Mutations in a nanobody designed against a Kutzneria anti-sigma factor antagonist

The target was an anti-sigma factor antagonist from Kutzneria: MGSDGVFPTPADAIPPALAAVDTLGPVSVVHVSGELDMTSRDAVERVLTRAVDSRPETVVVDLSDVTFFGSSGLQMLAEARAHAAANQVTLHLVASSRRVLRPLEITGMTLAFRVYASVAEAVDG

The starting nanobody, numbered sequentially rather than by an antibody scheme, was: QVQLQESGGGLVQAGGSLRLSCAVSGITSSIPFGYWYRQAPGKQRELVAIILPGGNTFYADSAKGRFTISRDNTKNTVYLQMDNLKPEDTAVYYCNANRLDDDYWGQGTQVTVSS

This is the structural model for those sequences.
């Protein structure tokens, strides 16, 4: 009976961490790398949520090293924007590759986020 | 200057439907984004639904399949159609609109779902 539903669960194949946080005074920078898809989104989302919950003045989400960015990434960012707004935290993006910029532009996310080319600009800006 | 006004809340029996509206005034262009949040007594405010300027929508797990967010740019209004309502949907519902660093909130509308 190969149809009894015996498959590995997502918990059995925990993906490596794709996000790290640096604190720069009133700014927390969440560096995201790798493929931001259905399997990795939850781990990145947990890091991003904790950064917002610490209530810095600004959270910068650095997407410079993201190699895949689609619907799951868009949803994560839209939810993070809402969470940041609810906690009075400003949320900015760093994105430089077309793989990230094009989905942001097409979906209109650039109307809700300030998008910078580098972390230095986002922190200074 | 920018003001958001929710309406459409009320008392409804479980299994019923409500349509919430969020009218936005005081802006010179269409609403770029629309969000619906809710806050039940004694709980933290939670996101329910999002609509992006390009029309993409996202929903909290508790709302998927039952709620539909939409927008009418000619009326500067964001809607939340809520179907198959459950007692756990009882909350004050808030709309939120934002643009870059600016966030605008409504005063909320009460939704009460009786069993």
């Amino acid at each position: 009976m190969g149809s009894d539903g015996v498959f590995p669960t997502p918990a059995d194949a925990i993906p490596p961490a794709l996000a790290a946080v640096d604190t720069l005074g009133p700014v927390s920078v969440v560096h995201v790398s790798g493929e931001l898809d259905m399997t990795s989104r939850d781990a990145v989302e947990r890091v991003l949520t904790r950064a917002v919950d610490s209530r810095p003045e600004t959270v910068v989400v650095d997407l410079s090293d993201v190699t895949f960015f689609g619907s799951s990434g868009l949803q994560m960012l839209a939810e993070a924007r809402a969470h940041a707004a609810a906690n009075q935290v400003t949320l900015h993006l760093v994105a430089s590759s077309r793989r990230v910029l094009r989905p942001l532009e097409i979906t209109g996310m650039t109307l809700a986020f300030r998008v910078y080319a580098s972390v230095a600009e986002a922190v200074d800006g | 200057q920018v003001q958001l006004q929710e309406s459409g809340g009320g008392l409804v029996q479980a299994g019923g439907s409500l349509r919430l509206s969020c009218a936005v005034s005081g802006i010179t262009s269409s609403i770029p984004f629309g969000y619906w949040y809710r806050q039940a007594p004694g709980k933290q405010r939670e996101l329910v639904a999002i609509i992006l300027p390009g029309g993409n929508t996202f929903y909290a797990d508790s709302a998927k399949g039952r709620f539909t967010i939409s927008r009418d740019n000619t009326k500067n209004t964001v809607y939340l159609q809520m179907d198959n309502l459950k007692p756990e949907d009882t909350a004050v519902y808030y709309c939120n609109a934002n643009r870059l660093d600016d966030d605008y909130w409504g005063q909320g509308t009460q939704v009460t779902v009786s069993s």

All structures and outcomes reported here were computed predictions, and none was verified by measurement.

With the framework mutation Tyr35 to Phe, the binder's predicted association with the target deteriorated. Tyr35 had rested against target Ala82, whereas the variant could not be placed reliably. Because Phe keeps the ring and lacks only the hydroxyl, that group probably contributed to the fit. The starting design remained the template, the best design so far and the basis for the next variant.

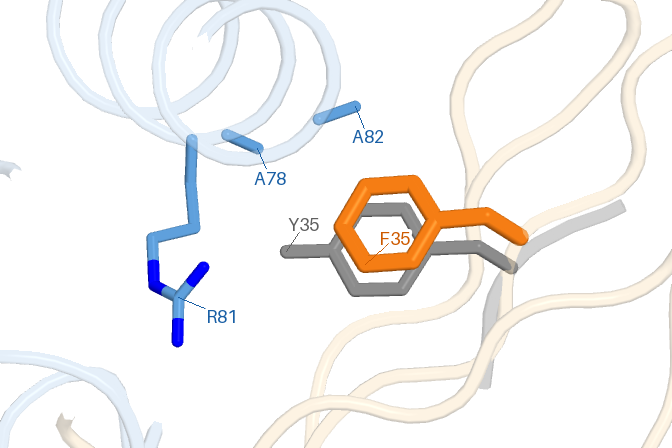
Binder Tyr35 to Phe, with the old side chain in gray, the new one in orange, and target Ala78, Arg81 and Ala82 in blue. In every panel, a dashed line is a polar contact in that particular model; some don't hold up in repeat predictions, and the text doesn't count them.

Given Phe33 to Lys in CDR1 and Phe58 to Leu in CDR2, the variant was expected to bind far less well than the template. Phe33 had covered target Gly108, Met109, Leu111 and Ala112, and Phe58 had lain against target Leu74 and Gln75. No dependable binding arrangement remained. A charge on the first, largely nonpolar patch could be costly, but the two mutations were not separated.

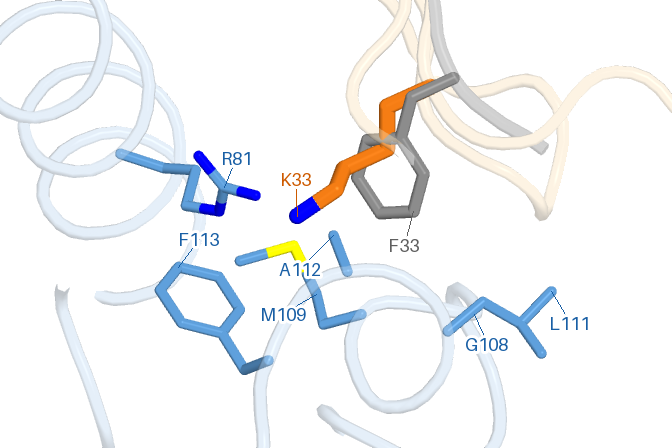
Binder Phe33 to Lys, superimposed on the template's pose, near target Gly108, Met109, Leu111 and Ala112.

When Ser29 to Val in CDR1 and Asn98 to Lys in CDR3 were introduced, modelled binding improved, and this variant became the template. Position 29 made no lasting target contact in either form. Lys98 kept the contact of Asn98 with target Arg81 and also reached Ala82, although it brought like charges together. Binder Asp102 gained a backbone hydrogen bond to target Arg81, while binder Leu47 lost contact with target Glu79. The gains may have outweighed the repulsion, but neither mutation could be credited alone.

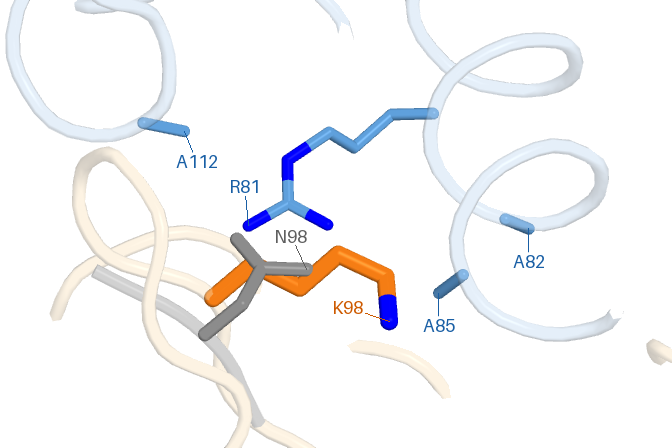
Binder Asn98 to Lys beside target Arg81, Ala82 and Ala85.

Within CDR2, the Pro53 to Thr mutation sharply decreased predicted affinity. Pro53 had sat against target Gly108 and Leu111, and the variant's position on the target was uncertain. The proline ring probably supplied both a nonpolar contact and a backbone restraint that the more polar, flexible Thr could not match.

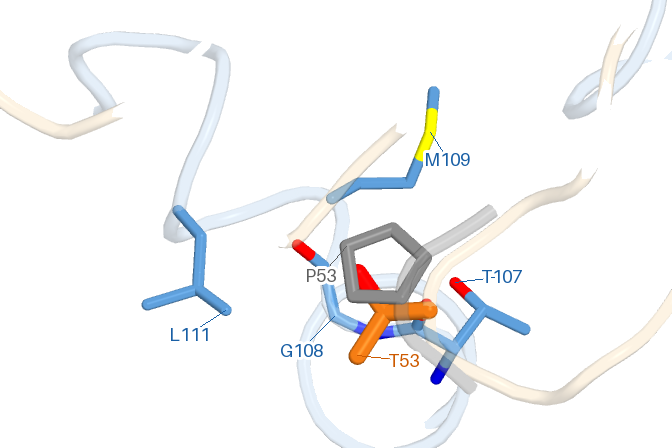
Binder Pro53 to Thr, superimposed on the template's pose, near target Gly108 and Leu111.

With Tyr35 to Met, the computed association deteriorated greatly. In the current template, this framework tyrosine touched target Ala82 and formed a hydrogen bond to the backbone of target Ala78. The variant gave no trustworthy complex. Met lacks the hydroxyl, as Phe did, and also the ring, suggesting that both were useful.

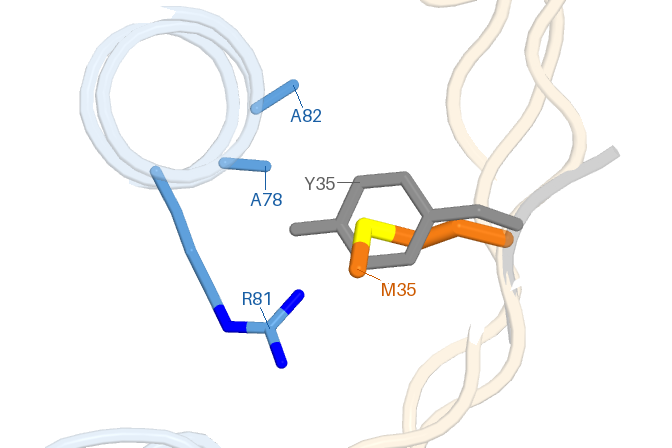
Binder Tyr35 to Met beside target Ala78, Arg81 and Ala82.

Given Asp101 to Glu in CDR3, the variant was expected to fall short of the template in binding. Glu retained the hydrogen bond to target His92 and the salt bridge with target Arg114, but exchanged packing against Arg114 for contact with target Thr90. The charge was unchanged, so the longer side chain may simply have fitted less well.

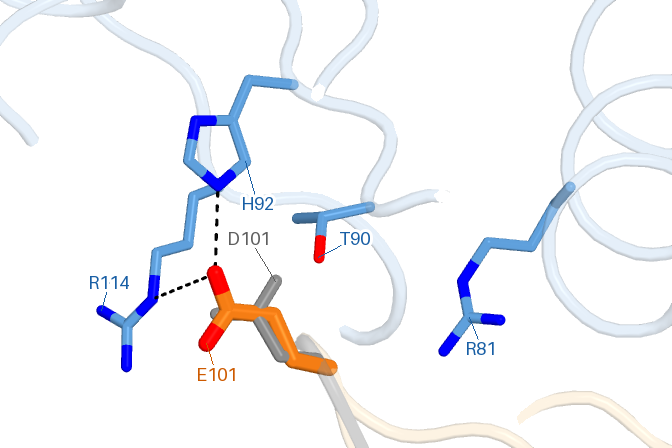
Binder Asp101 to Glu among target Thr90, His92 and Arg114.

When Asp101 to Gln was introduced instead, predicted binding weakened severely, and the binder could no longer be located with confidence. Gln is about as long as Glu but cannot form a salt bridge with target Arg114. Together, the two variants suggested that negative charge mattered most here, with a shorter side chain preferred.

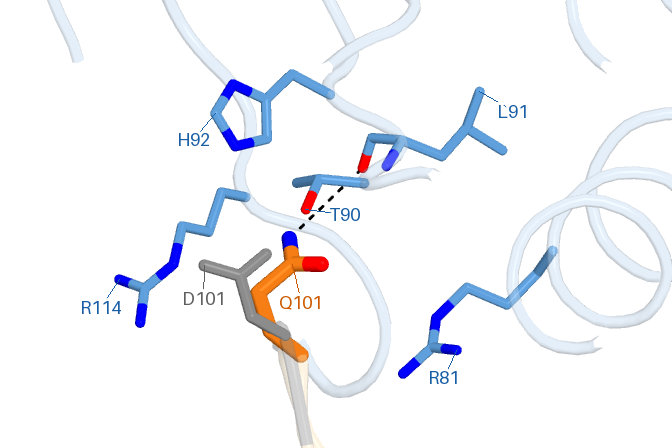
Binder Asp101 to Gln among target Thr90, His92 and Arg114.

Within CDR3, the Asp103 to Lys mutation greatly decreased modelled affinity. Asp103 had formed a salt bridge with target Arg81, and no reliable interface emerged for the variant. The reversal probably turned attraction into repulsion, at an arginine already close to binder Lys98.

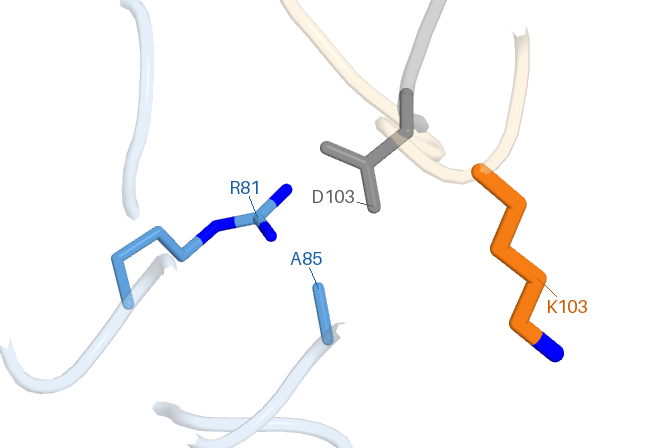
Binder Asp103 to Lys, superimposed on the template's pose, near target Arg81 and Ala85.

With Tyr35 to Phe in the framework and Phe58 to Gly in CDR2, the predicted association deteriorated sharply. The first mutation removed the hydroxyl that bonded to target Ala78, and the second removed the side chain covering target Leu74 and Gln75. The resulting complex was poorly defined, and either loss could have contributed.

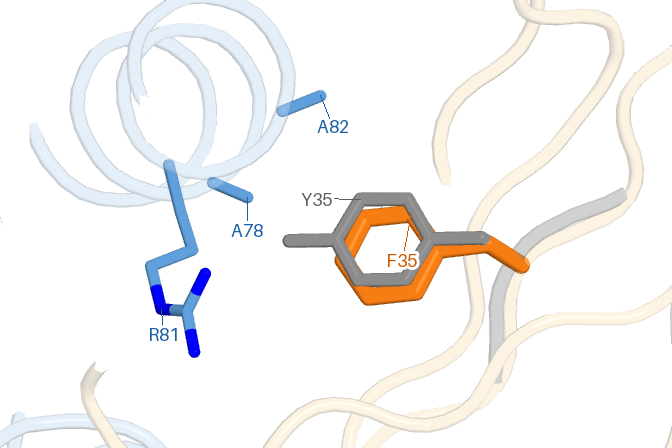
Binder Tyr35 to Phe, superimposed on the template's pose, near target Ala78 and Ala82.

Given Phe58 to Met in CDR2 and Arg99 to Tyr in CDR3, the variant was expected to bind much more weakly than the template. Its contacts could not be assigned reliably. Arg99 had only grazed target Arg81, Leu111 and Ala112, so removing the ring from target Leu74 and Gln75 was a plausible cause, although a bulky Tyr could also have disturbed CDR3.

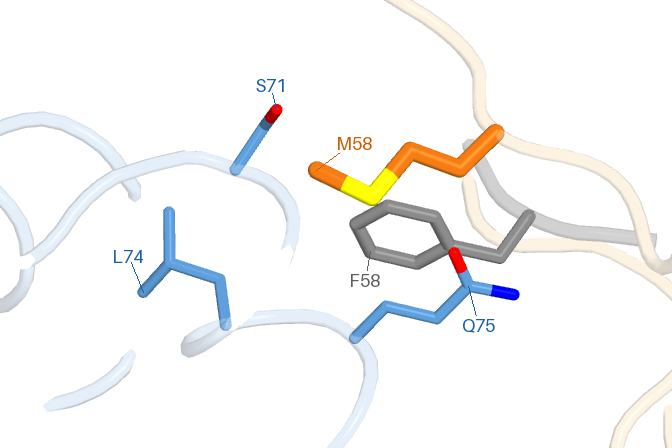
Binder Phe58 to Met beside target Ser71, Leu74 and Gln75.

When Leu100 to Phe was introduced into CDR3, computed binding stayed about the same, and the template was retained. Phe kept the contact with target Arg114 and the backbone hydrogen bonds to target Arg81 and Ala112. It added packing against target Leu111 and Phe113 but lost the backbone bond to Leu111, changes that may have offset each other.

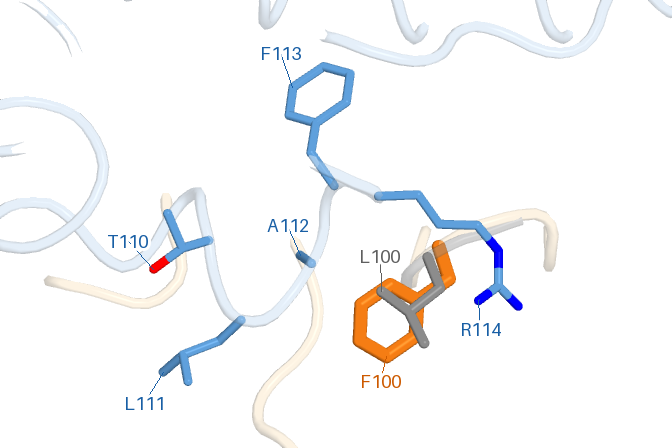
Binder Leu100 to Phe beside target Leu111, Ala112, Phe113 and Arg114.

Within CDR2, the Leu52 to Pro mutation caused a large drop in predicted affinity. Leu52 had leaned against target Thr107 and Met109, and the variant found no convincing placement. Proline has less reach and restricts the backbone, so placing it directly before binder Pro53 may have distorted the loop as well as removing contact.

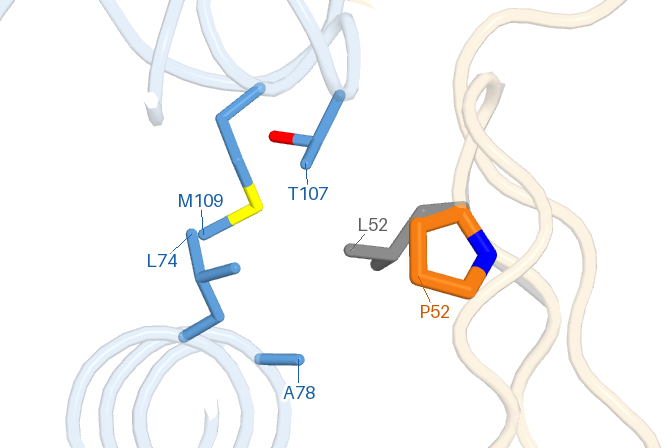
Binder Leu52 to Pro, superimposed on the template's pose, near target Thr107 and Met109.

With Ile50 to Ala, also in CDR2, the modelled association deteriorated severely. Ile50 had met a target helix at Ala78 and Glu79, whereas the variant's binding geometry was unresolved. A lone methyl group was probably too small to fill the space against this helix.

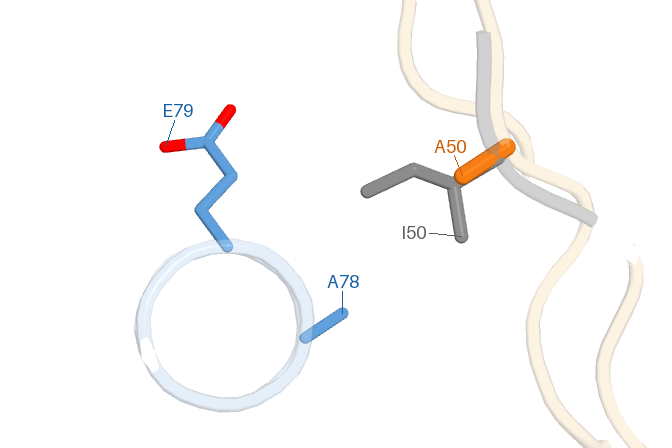
Binder Ile50 to Ala, superimposed on the template's pose, near target Ala78 and Glu79.

Given Phe33 to Ile in CDR1, the variant was expected to surpass the template in binding, and it was carried forward. Phe33 had contacted target Ala78, Met109, Ala112 and Phe113, of which Ile kept Met109 and Ala112. Target Leu111 lost its contact with binder Pro53 and its backbone bond with binder Leu100, but the charges of binder Lys98 and target Arg81 were no longer close. A smaller nonpolar side chain may have let the interface settle with less repulsion, though the contacts did not fully explain the gain.

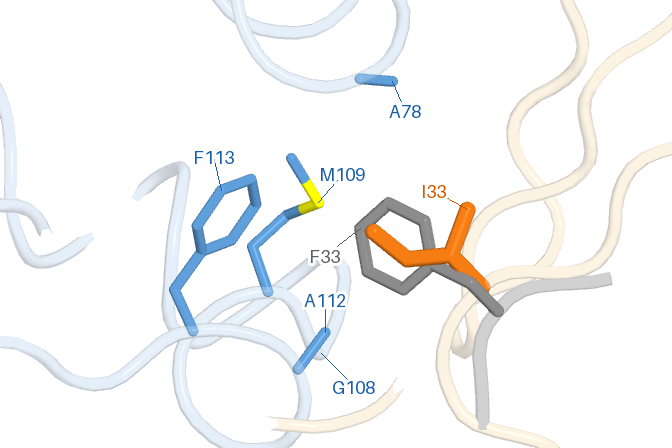
Binder Phe33 to Ile among target Ala78, Met109, Ala112 and Phe113.

When Pro32 to Leu was introduced into CDR1, predicted binding improved greatly, and the variant became the template. Pro32 had touched target Ala112, yet Leu32 made no persistent target contact. Instead, binder Ile31 came to rest against target Leu111, and binder Arg99 formed a hydrogen bond to that residue's backbone. The benefit therefore appeared indirect, perhaps because removing the proline freed the loop to rearrange.

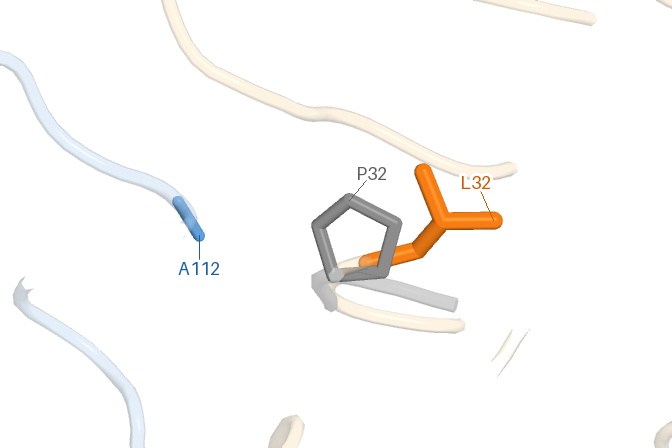
Binder Pro32 to Leu near target Ala112.

Within the binder, the combination of Ile31 to Leu in CDR1 and Arg99 to Met in CDR3 greatly decreased computed affinity. Both recently gained interactions with target Leu111 were lost. Leu31 only brushed target Leu111 and Ala112, and Met99 made similarly faint contact with these and target Arg81. The Met side chain cannot donate a hydrogen bond, and Leu branches differently from Ile, so either mutation might have been responsible.

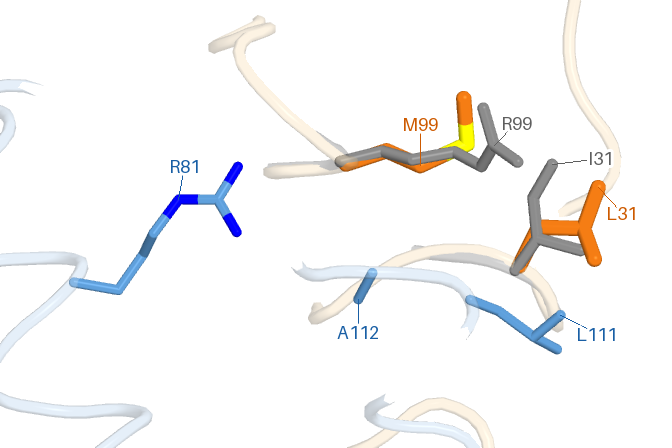
Binder Arg99 to Met and Ile31 to Leu near target Arg81, Leu111 and Ala112.

The best design overall carried Ser29 to Val, Pro32 to Leu, Phe33 to Ile and Asn98 to Lys. It had a confidently modelled interface and was predicted to bind far better than the starting nanobody. Its sequence was: QVQLQESGGGLVQAGGSLRLSCAVSGITVSILIGYWYRQAPGKQRELVAIILPGGNTFYADSAKGRFTISRDNTKNTVYLQMDNLKPEDTAVYYCNAKRLDDDYWGQGTQVTVSS

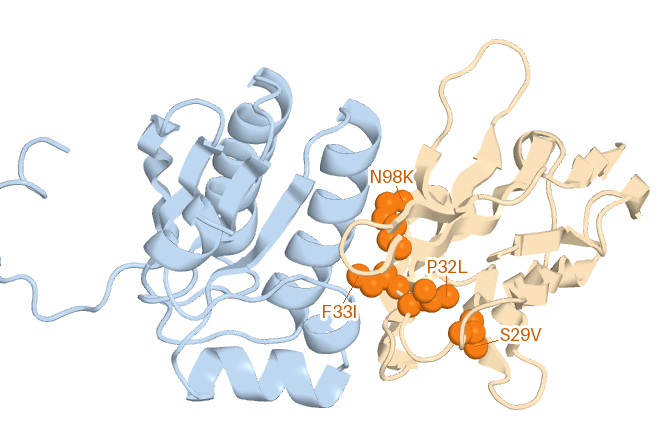
The final complex, with the target in pale blue, the binder in pale orange, and side chains that differ from the start as orange spheres.

Taken together, the predictions favored a binder that covered the target's nonpolar surface and added a few well-placed polar groups. Along the target helix from Leu74 to Ala82, they favored Tyr at binder position 35 with its hydroxyl, a substantial aliphatic residue at 50 and probably Phe at 58, which was changed only in pairs. Binder Lys98 also lay here, although its contribution was never isolated. Along target Thr107 to Phe113, they favored binder Ile33 over Phe, retention of Leu52 and Pro53, and Leu over Pro at 32, which accompanied the engagement of target Leu111 by binder Ile31 and Arg99. Binder Gly54 and Leu100 supplied backbone hydrogen bonds, and position 100 tolerated Phe. Opposite target Arg114, a short acidic side chain was preferred at binder position 101.

The predictions disfavored removing the hydroxyl at binder position 35, shrinking 50, placing proline at 52 or replacing it with Thr at 53, lengthening or neutralizing 101, and replacing 31 and 99 together. They also argued against Lys at 103, although the Asp103 salt bridge was not among the final contacts, and, less certainly, against Lys at 33, which faced a nonpolar patch of the target.